Scientist: What surface does this antibody Fv cover? Its target is an aspartyl/asparaginyl beta-hydroxylase domain-containing protein from Sphingomonadaceae.

Target sequence: MPPFTAIAEGLDVAPALADLAAHPEYWISPNANALLEIPLLSGDYARELQADLPRLWALVDTALACAARAGDSGTLAYCRVGLIPPGAGIPPHFDGIDGVTVRRYQLALVSDPGVALTVGGETKCPNPGECWQIDVSQMHSVTNGSGADRITLLFDTRVV

Starting design: VH: QVQLQQSGPELVKPGASVKISCKASGYSKTSNTTNWVKQRPGQGLEWIGRIKPHKDKTNYSEKFKGKATLTADKSSSTAYMHLSSLTSVDSAVYFCAREALDIKIFIKTVYWGQGTSVTVSS VL: DILLTQSPAILSVSPGERVSLSCRASQSVGGNLHWYQQRTNGSPRPLIKYYNMLESGIPSRFSGSGSGTDFTLNINSVESEDIADYFCQQSLKRQQTFGAGTKLELK

The predicted pose of the binder on its target:
């Protein structure tokens, strides 16, 4: 499987960002590691997020439709927004996702120059509105060398 | 930069009600969510509840259900807290607080009003 | 509700000393622990968000550390303007809670 498979580009992320800006209360720090997230399918606020973040959820639905057109027959199984502050990152690691039964996608919401997403030795700085399937069975890492937060919609699909 | 201006001090008798206002001014990308906090003299802070941008979407601390009612007027960027059936334990300073995000940095910060003193006297 | 226990209740210091203020949660809050300064008759002033993120305009002598249940606010060289009450607050649960505070005073 290639490190990156293009799913969509040029998606309009501004409405989703406006929803996030209106509801800063939903950011949590699950592990005290400088990383923040909004869990969209789980956690204390999952029910409220449907009503409070409707345009973010519309973007999720759009991205799922794009994945389906690219051959993904799975359904949404994991969904959250992740935030990596300037100077922070996720160190190199592997995940146990096979890329067939469970597929992982990232949709860039805020991604300024200096963001580096590395998968299997290939490095990208995705533009906002790009959605990529990434092969997390390969070594992957993220560093945010930009002056702004890196904000990414992360979601997985699962085939029964 | 956001500034939160609260209404002035209240001196009231037991059994009365008060309505405290909290008006946001100065533009920034702010949450419409307003939190309310109580502080009795020489004591810590107690969270009362919050009101969200979709009016009537409130969350209350159990201690303050039936005591506090939160409302908002989105046209004037003003949140209100109504306190009913006041007794001496309700004498405190009441703060509003509003969460905000910086442009291109979505990590929240909190802006606080100056506080409204409520004194319940016999 | 998540109980936050701050210690010590009162801390007497001289300018230039390094101080550490403790906040302990009754259950894990991950990194959802925030610190505030409050001067006499003042409003709470945010210092640290999400356990270790320094708020804009706060001097670098302030820092935060910890995780889960045990958190620390450090002031590496106390200045006279730092005399105030310090509170921790958790935001993991809808029912938000605050510690009772630590009063920092001059010797």
């Amino acid at each position: 499987m290639p490190p990156f498979t293009a799913i969509a580009e040029g998606l309009d992320v501004a409405p989703a960002l406006a929803d996030l800006a209106a509801h800063p209360e939903y950011w949590i720090s699950p592990n005290a590691n400088a990383l923040l997230e909004i869990p969209l399918l789980s956690g204390d606020y999952a029910r409220e997020l449907q009503a409070d973040l409707p345009r973010l959820w519309a973007l999720v639905d759009t991205a799922l439709a794009c994945a389906a057109r690219a051959g993904d027959s799975g359904t949404l199984a994991y969904c959250r927004v992740g935030l990596i502050p300037p100077g922070a990152g996720i160190p190199p690691h592997f995940d146990g996702i096979d890329g067939v039964t469970v597929r992982r996608y990232q949709l860039a919401l805020v991604s300024d120059p200096g963001v580096a997403l590395t998968v299997g030795g290939e490095t990208k700085c995705p533009n906002p509105g790009e959605c990529w399937q990434i092969d997390v069975s390969q070594m992957h890492s993220v560093t945010n060398g930009s002056g702004a937060d890196r904000i990414t919609l992360l979601f997985d699909t699962r085939v029964v | 930069q956001v500034q939160l201006q609260q209404s002035g001090p209240e001196l009231v008798k037991p059994g009365a009600s008060v309505k405290i206002s909290c008006k946001a001014s100065g533009y920034s990308k702010t949450s419409n969510t307003t939190n309310w906090v109580k502080q009795r003299p020489g004591q810590g802070l107690e969270w009362i509840g919050r009101i969200k941008p979709h009016k009537d979407k409130t969350n209350y601390s159990e201690k303050f259900k039936g005591k506090a009612t939160l409302t908002a007027d989105k046209s004037s960027s003003t949140a209100y807290m109504h306190l009913s059936s006041l007794t001496s334990v309700d004498s405190a300073v009441y703060f509003c607080a509003r969460e905000a995000l910086d442009i291109k940095i979505f990590i929240k910060t909190v802006y606080w009003g100056q506080g409204t003193s409520v004194t319940v006297s016999s | 509700d998540i109980l936050l226990t701050q210690s010590p209740a009162i801390l007497s210091v001289s300018p230039g000393e390094r101080v550490s203020l403790s906040c302990r949660a009754s259950q894990s809050v991950g990194g959802n622990l925030h610190w505030y300064q409050q001067r006499t008759n003042g409003s709470p002033r945010p210092l640290i968000k999400y356990y270790n993120m320094l708020e804009s305009g706060i001097p670098s002598r302030f820092s935060g550390s910890g995780s889960g249940t045990d958190f620390t606010l450090n002031i590496n060289s106390v200045e006279s303007e730092d005399i105030a009450d310090y509170f921790c607050q958790q935001s993991l649960k809808r029912q938000q809670t605050f510690g009772a505070g630590t009063k920092l005073e001059l010797k």

Colleague: It covers a patch of helices, strands and loops that mixes acidic and hydrophobic side chains. Every structure and outcome here is a computed prediction, without experimental confirmation. Binder residues are marked VH or VL, unmarked ones belong to the target, and numbering runs sequentially along each chain.

Scientist: Following VH lysine 57 to arginine, how does the binder compare with the start?

Colleague: It is predicted to bind better, and the mutation stays. Arginine keeps the salt bridge to Asp52 and adds packing against Glu48. Its broader charged group may suit this acidic pair.

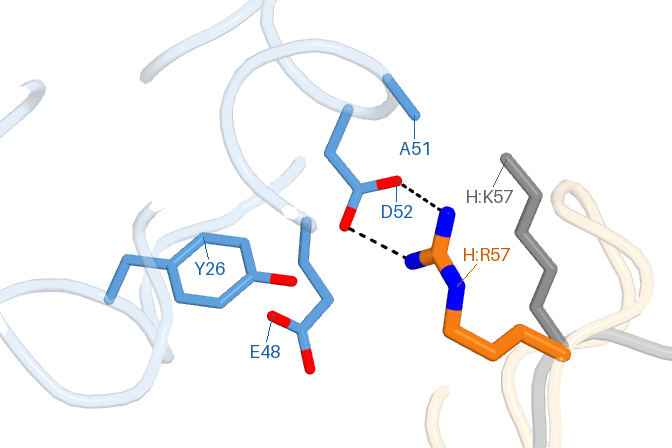
VH lysine 57 to arginine near Glu48 and Asp52, with the old side chain gray, the new one orange and target residues blue. The close-ups each come from a single predicted structure, whose polar contacts are dashed; the text goes by what most predictions agree on, which may be fewer bonds.

Scientist: What does VL glutamine 95 to proline do to binding?

Colleague: It strengthens predicted binding and is carried forward. Neither residue has a lasting target contact, but VH Arg50 gains salt bridges to Glu25 and Glu48. Proline may act indirectly by restricting its loop's shape.

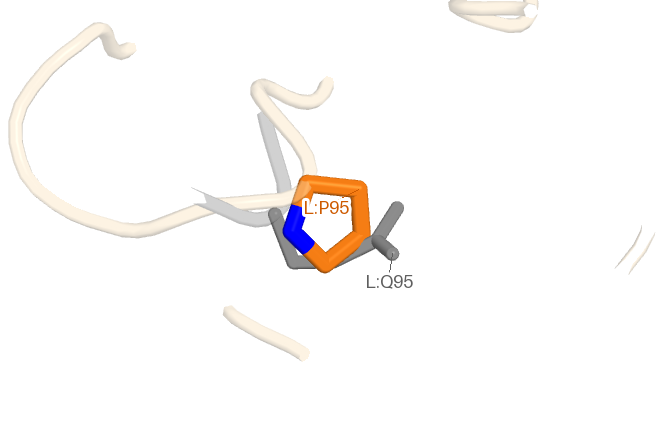
VL glutamine 95 to proline, with no target residue close enough to draw.

Scientist: Does VL lysine 93 to phenylalanine cost us anything?

Colleague: Yes, much of the predicted binding, so lysine stays. Phenylalanine cannot replace the salt bridge to Asp44, a plausible cause, although the variant cannot be placed reliably on the target.

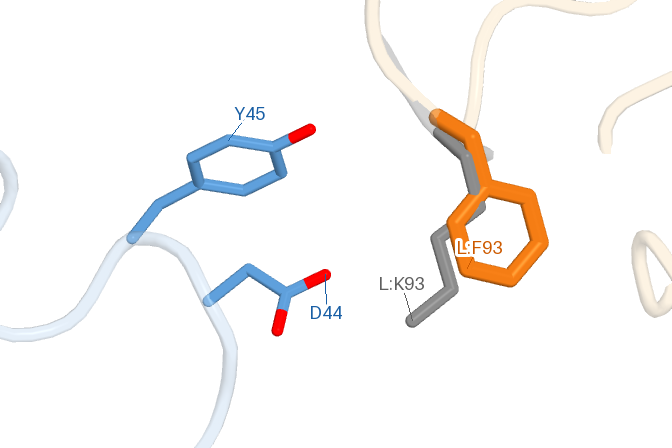
VL lysine 93 to phenylalanine, laid onto the earlier pose beside Asp44 and Tyr45.

Scientist: Does VH lysine 52 to glutamine, with VL leucine 92 to tyrosine, compromise recognition?

Colleague: Yes, predicted recognition suffers badly, and both are dropped. The lysine pairs with Glu25 and Asp52 and hydrogen-bonds to His23 and Tyr26, while the leucine rests against Ile28. The variant has no dependable modelled arrangement. Losing the charge may matter, but this trial cannot separate the mutations.

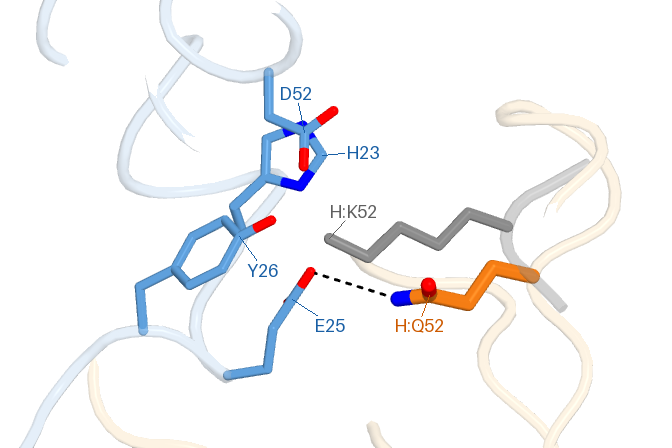
VH lysine 52 to glutamine among His23, Glu25, Tyr26 and Asp52.

Scientist: Does the VH lysine 55 to serine variant bind more tightly than the best design so far?

Colleague: No, predicted binding is essentially unchanged, and the variant is set aside. Serine gives up lysine's contacts with His23 and Asp52, while VH Thr33 gains a hydrogen bond to Glu25. Those lysine contacts seem dispensable or compensated.

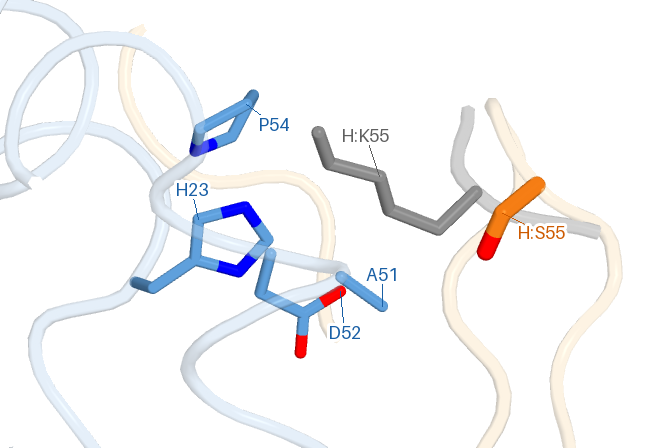
VH lysine 55 to serine near His23 and Asp52.

Scientist: What is the binding consequence of VH threonine 30 to serine?

Colleague: None, as predicted. Threonine sits against Ala21, whereas serine only grazes Ala21 and Ala22. The extra methyl group apparently contributes little, and threonine remains.

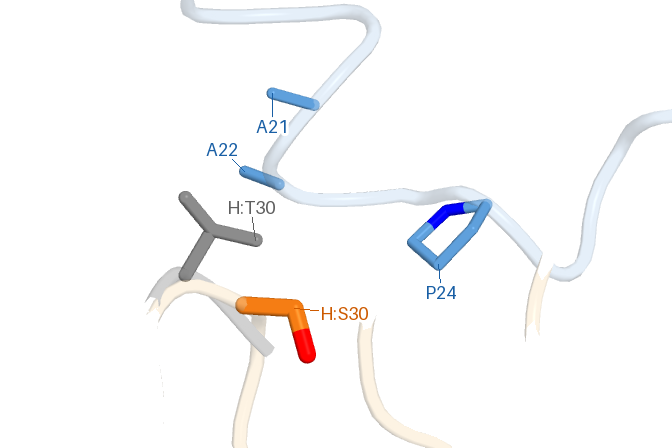
VH threonine 30 to serine beside Ala21, Ala22 and Pro24.

Scientist: Following VH leucine 101 to glutamate, how does binding compare with the best design so far?

Colleague: It is predicted to be far worse, so leucine stays. Leucine lies against Ala21 and Pro24, and the variant yields no trustworthy pose. Putting a negative charge on this nonpolar spot near Glu25 is probably costly.

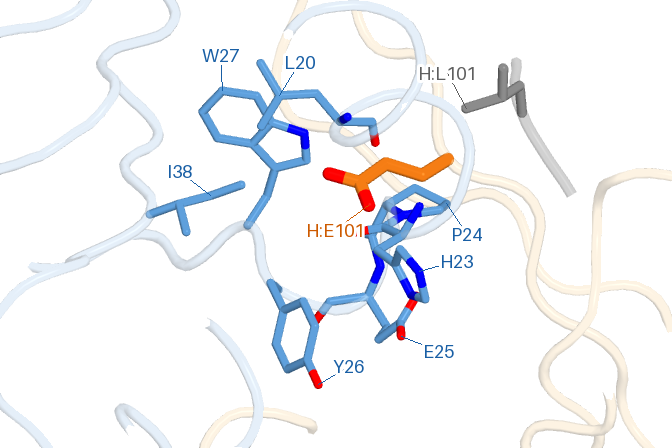
VH leucine 101 to glutamate, laid onto the earlier pose near Pro24, Glu25 and Trp27.

Scientist: What does VL arginine 94 to tryptophan do?

Colleague: It greatly weakens predicted binding and is dropped. Arginine forms a salt bridge with Glu48 and meets Tyr45 through packing and a backbone hydrogen bond. Tryptophan merely brushes Tyr45, suggesting that aromatic bulk cannot replace that combination.

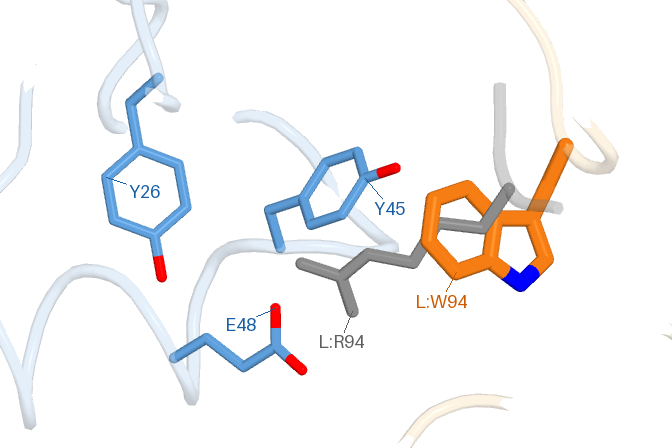
VL arginine 94 to tryptophan near Tyr45 and Glu48.

Scientist: Is there a cost to combining VH isoleucine 107 to phenylalanine, VL methionine 53 to leucine and VL arginine 94 to leucine?

Colleague: Yes, a large predicted loss, and none is kept. VH Phe107 loses isoleucine's packing with Leu36 and Leu83, and VL Leu53 loses methionine's with Leu36. VL Leu94 still meets Tyr45 but cannot pair with Glu48. Any of these could contribute.

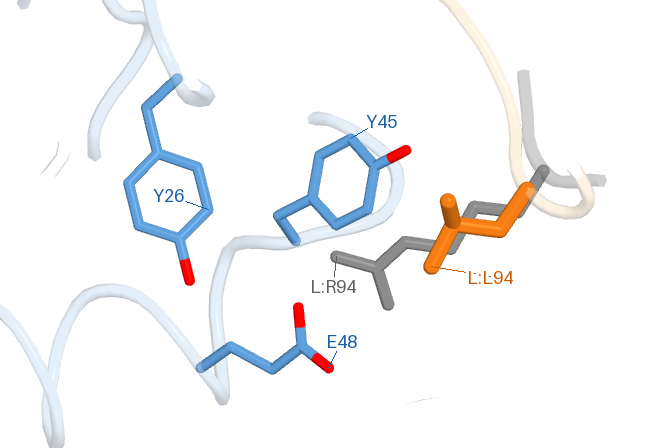
VL arginine 94 to leucine near Tyr45 and Glu48.

Scientist: Does VL valine 29 to glutamine compromise recognition?

Colleague: No, predicted recognition is unaffected, and valine remains. Both residues only skim Ser29, so this position probably matters little to the interface.

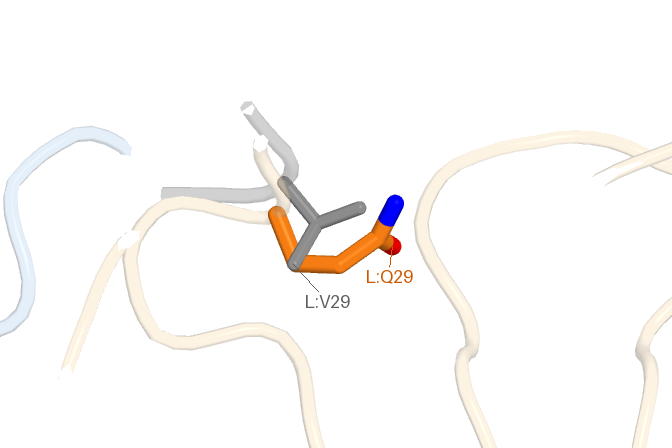
VL valine 29 to glutamine, with no target residue near enough to show.

Scientist: Does VH phenylalanine 106 to tyrosine make binding tighter?

Colleague: No, predicted binding is weaker, so phenylalanine stays. Tyrosine still meets Leu17, Ala21 and Ile151 and adds Val110, but loses Leu20 and the backbone hydrogen bond to Asp149. Its hydroxyl may sit poorly in this hydrophobic pocket.

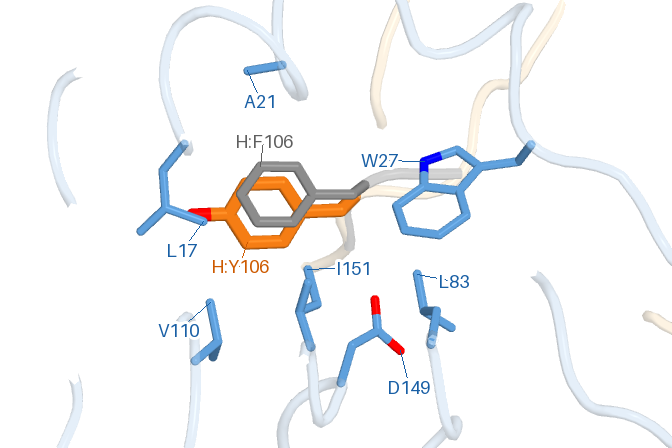
VH phenylalanine 106 to tyrosine among Leu17, Ala21, Val110 and Ile151.

Scientist: What follows from VH arginine 57 to lysine?

Colleague: Decline, in predicted binding, so arginine stays. Both pair with Asp52, but with this reversal VH Arg50 loses its Glu48 salt bridge, among other shifts. New contacts from VH Lys104 apparently do not compensate. As in the first trial, charge alone seems insufficient.

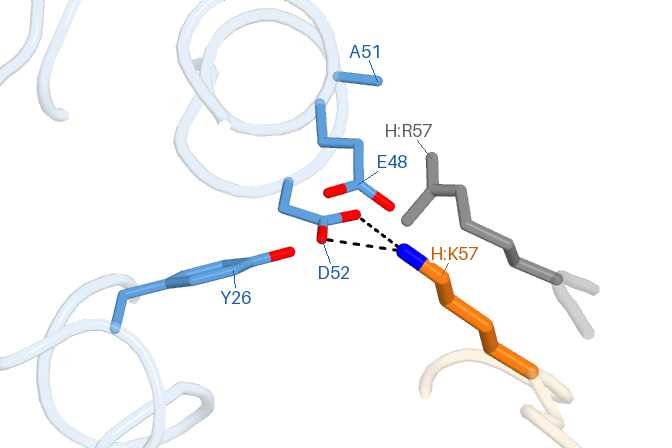
VH arginine 57 to lysine near Glu48 and Asp52.

Scientist: Following VH lysine 55 to serine and VH isoleucine 105 to serine, how does the binder compare?

Colleague: It is predicted to bind better than the best design so far, and both are kept. VH Ser55 again gives up His23 and Asp52, while VH Ser105 hydrogen-bonds to Asp149, which isoleucine hardly reaches. Since the first mutation alone is neutral, the second probably supplies the gain, at least in this pairing.

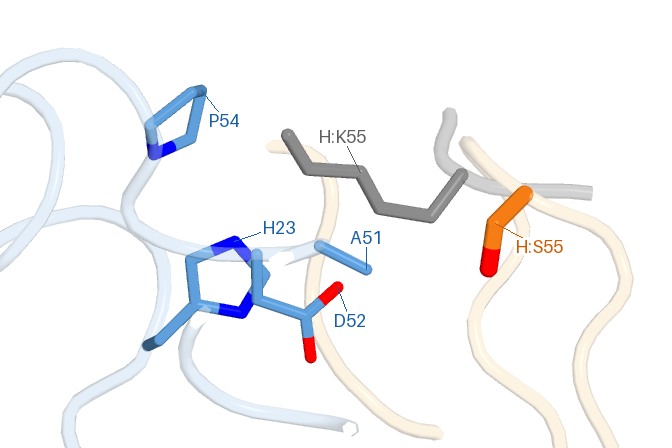
VH lysine 55 to serine beside His23, Ala51 and Asp52.

Scientist: What do VH arginine 50 to tyrosine, VH arginine 57 to leucine and VL tyrosine 51 to threonine do together?

Colleague: Nothing notable: predicted binding holds steady, and they are not adopted. VH Tyr50 replaces a salt bridge to Glu48 with a hydrogen bond, VH Leu57 loses Asp52, and VL Thr51 touches Ala32 without tyrosine's hydrogen bonds. Gains elsewhere, including a bond from VH Lys52 to Tyr26, may compensate, but the contacts do not clearly explain this tolerance.

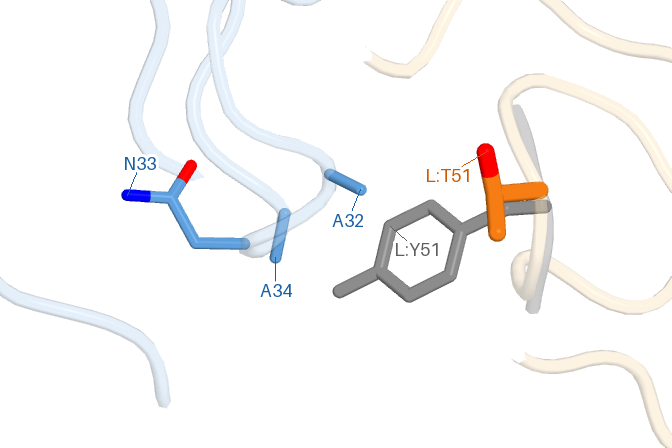
VL tyrosine 51 to threonine beside Ala32, Asn33 and Ala34.

Scientist: Do VH arginine 50 to lysine, VH phenylalanine 106 to threonine and VL arginine 94 to lysine cost anything together?

Colleague: Yes, predicted binding falls sharply, and all are dropped. VH Lys50 loses the Glu48 salt bridge, though VL Lys94 keeps its own. VH Thr106 hydrogen-bonds to Asp149 but loses all the ring's packing. The emptied pocket is a plausible cause, but is not isolated here.

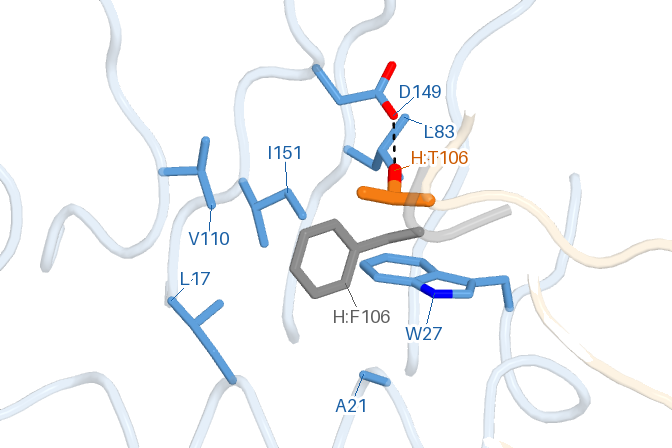
VH phenylalanine 106 to threonine near Leu17, Asp149 and Ile151.

Scientist: Does VH phenylalanine 106 to leucine compromise recognition?

Colleague: Yes, predicted recognition is poorer, so phenylalanine remains. Leucine keeps Ala21 and Ile151 but loses Leu17, Leu20, Val110 and the backbone bond to Asp149. Though hydrophobic, it seems too small.

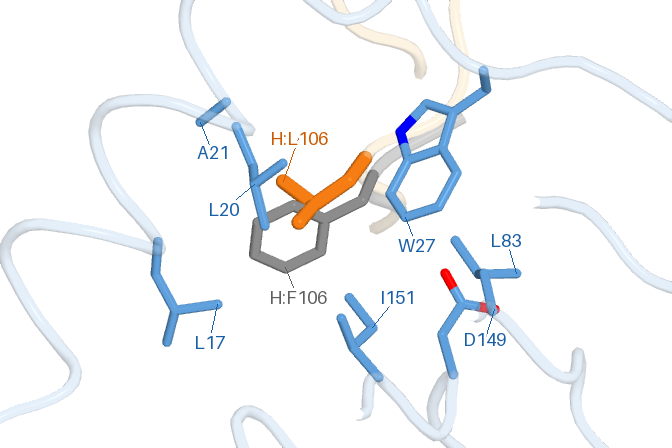
VH phenylalanine 106 to leucine among Leu17, Leu20, Ala21 and Ile151.

Scientist: With VH phenylalanine 106 to tryptophan, VL tyrosine 51 to alanine and VL lysine 93 to arginine, is binding tighter?

Colleague: Yes, it is predicted to be tighter, and all are kept. VH Trp106 retains phenylalanine's contacts and adds packing against Asp149. VL Ala51 gives up hydrogen bonds to the backbone of Ala32, Asn33 and Ala34, while VL Arg93 preserves the Asp44 salt bridge. A fuller pocket may help, but no single mutation can take the credit.

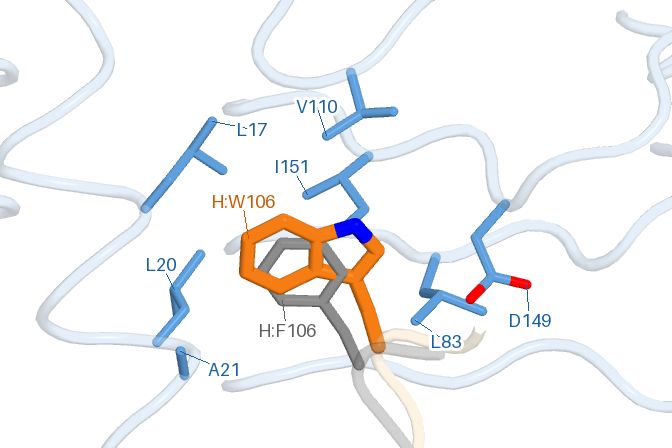
VH phenylalanine 106 to tryptophan among Leu17, Leu20, Val110, Asp149 and Ile151.

Scientist: Which design is best overall?

Colleague: That one, with far better predicted binding than the start. It carries VH Ser55, VH Arg57, VH Ser105, VH Trp106, VL Ala51, VL Arg93 and VL Pro95.

Final design: VH: QVQLQQSGPELVKPGASVKISCKASGYSKTSNTTNWVKQRPGQGLEWIGRIKPHSDRTNYSEKFKGKATLTADKSSSTAYMHLSSLTSVDSAVYFCAREALDIKSWIKTVYWGQGTSVTVSS VL: DILLTQSPAILSVSPGERVSLSCRASQSVGGNLHWYQQRTNGSPRPLIKYANMLESGIPSRFSGSGSGTDFTLNINSVESEDIADYFCQQSLRRPQTFGAGTKLELK

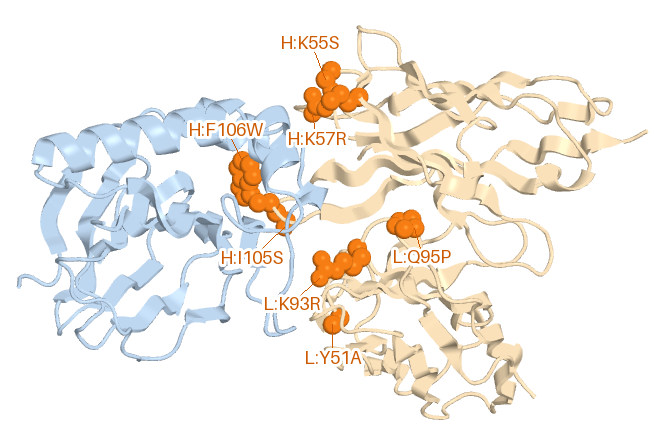
The whole final complex, with the target pale blue, the binder pale orange and side chains that differ from the start as orange spheres.

Scientist: So what does this target want from a binder?

Colleague: The predictions favor a large aromatic side chain, tryptophan or phenylalanine, at VH 106, in the pocket lined by Leu17, Leu20, Ala21, Val110 and Ile151. Nearby, VH Leu101 covers Ala21 and Pro24, VH Ile107 covers Leu36 and Leu83, and a small hydrogen-bond donor at VH 105 suits Asp149.

They also favor positive charges facing the acidic residues: lysine or arginine at VL 93 for Asp44, VL Arg94 for Glu48, and VH Lys52 and VH Arg57 for Asp52. Not every salt bridge appears essential, since one combination replaces VH Arg50 and VH Arg57 at no predicted cost. VL Pro95 seems to help without touching the target.

The predictions argue against tyrosine or smaller side chains at VH 106, a negative charge at VH 101, and aromatic rings in place of the positive charges at VL 93 and VL 94.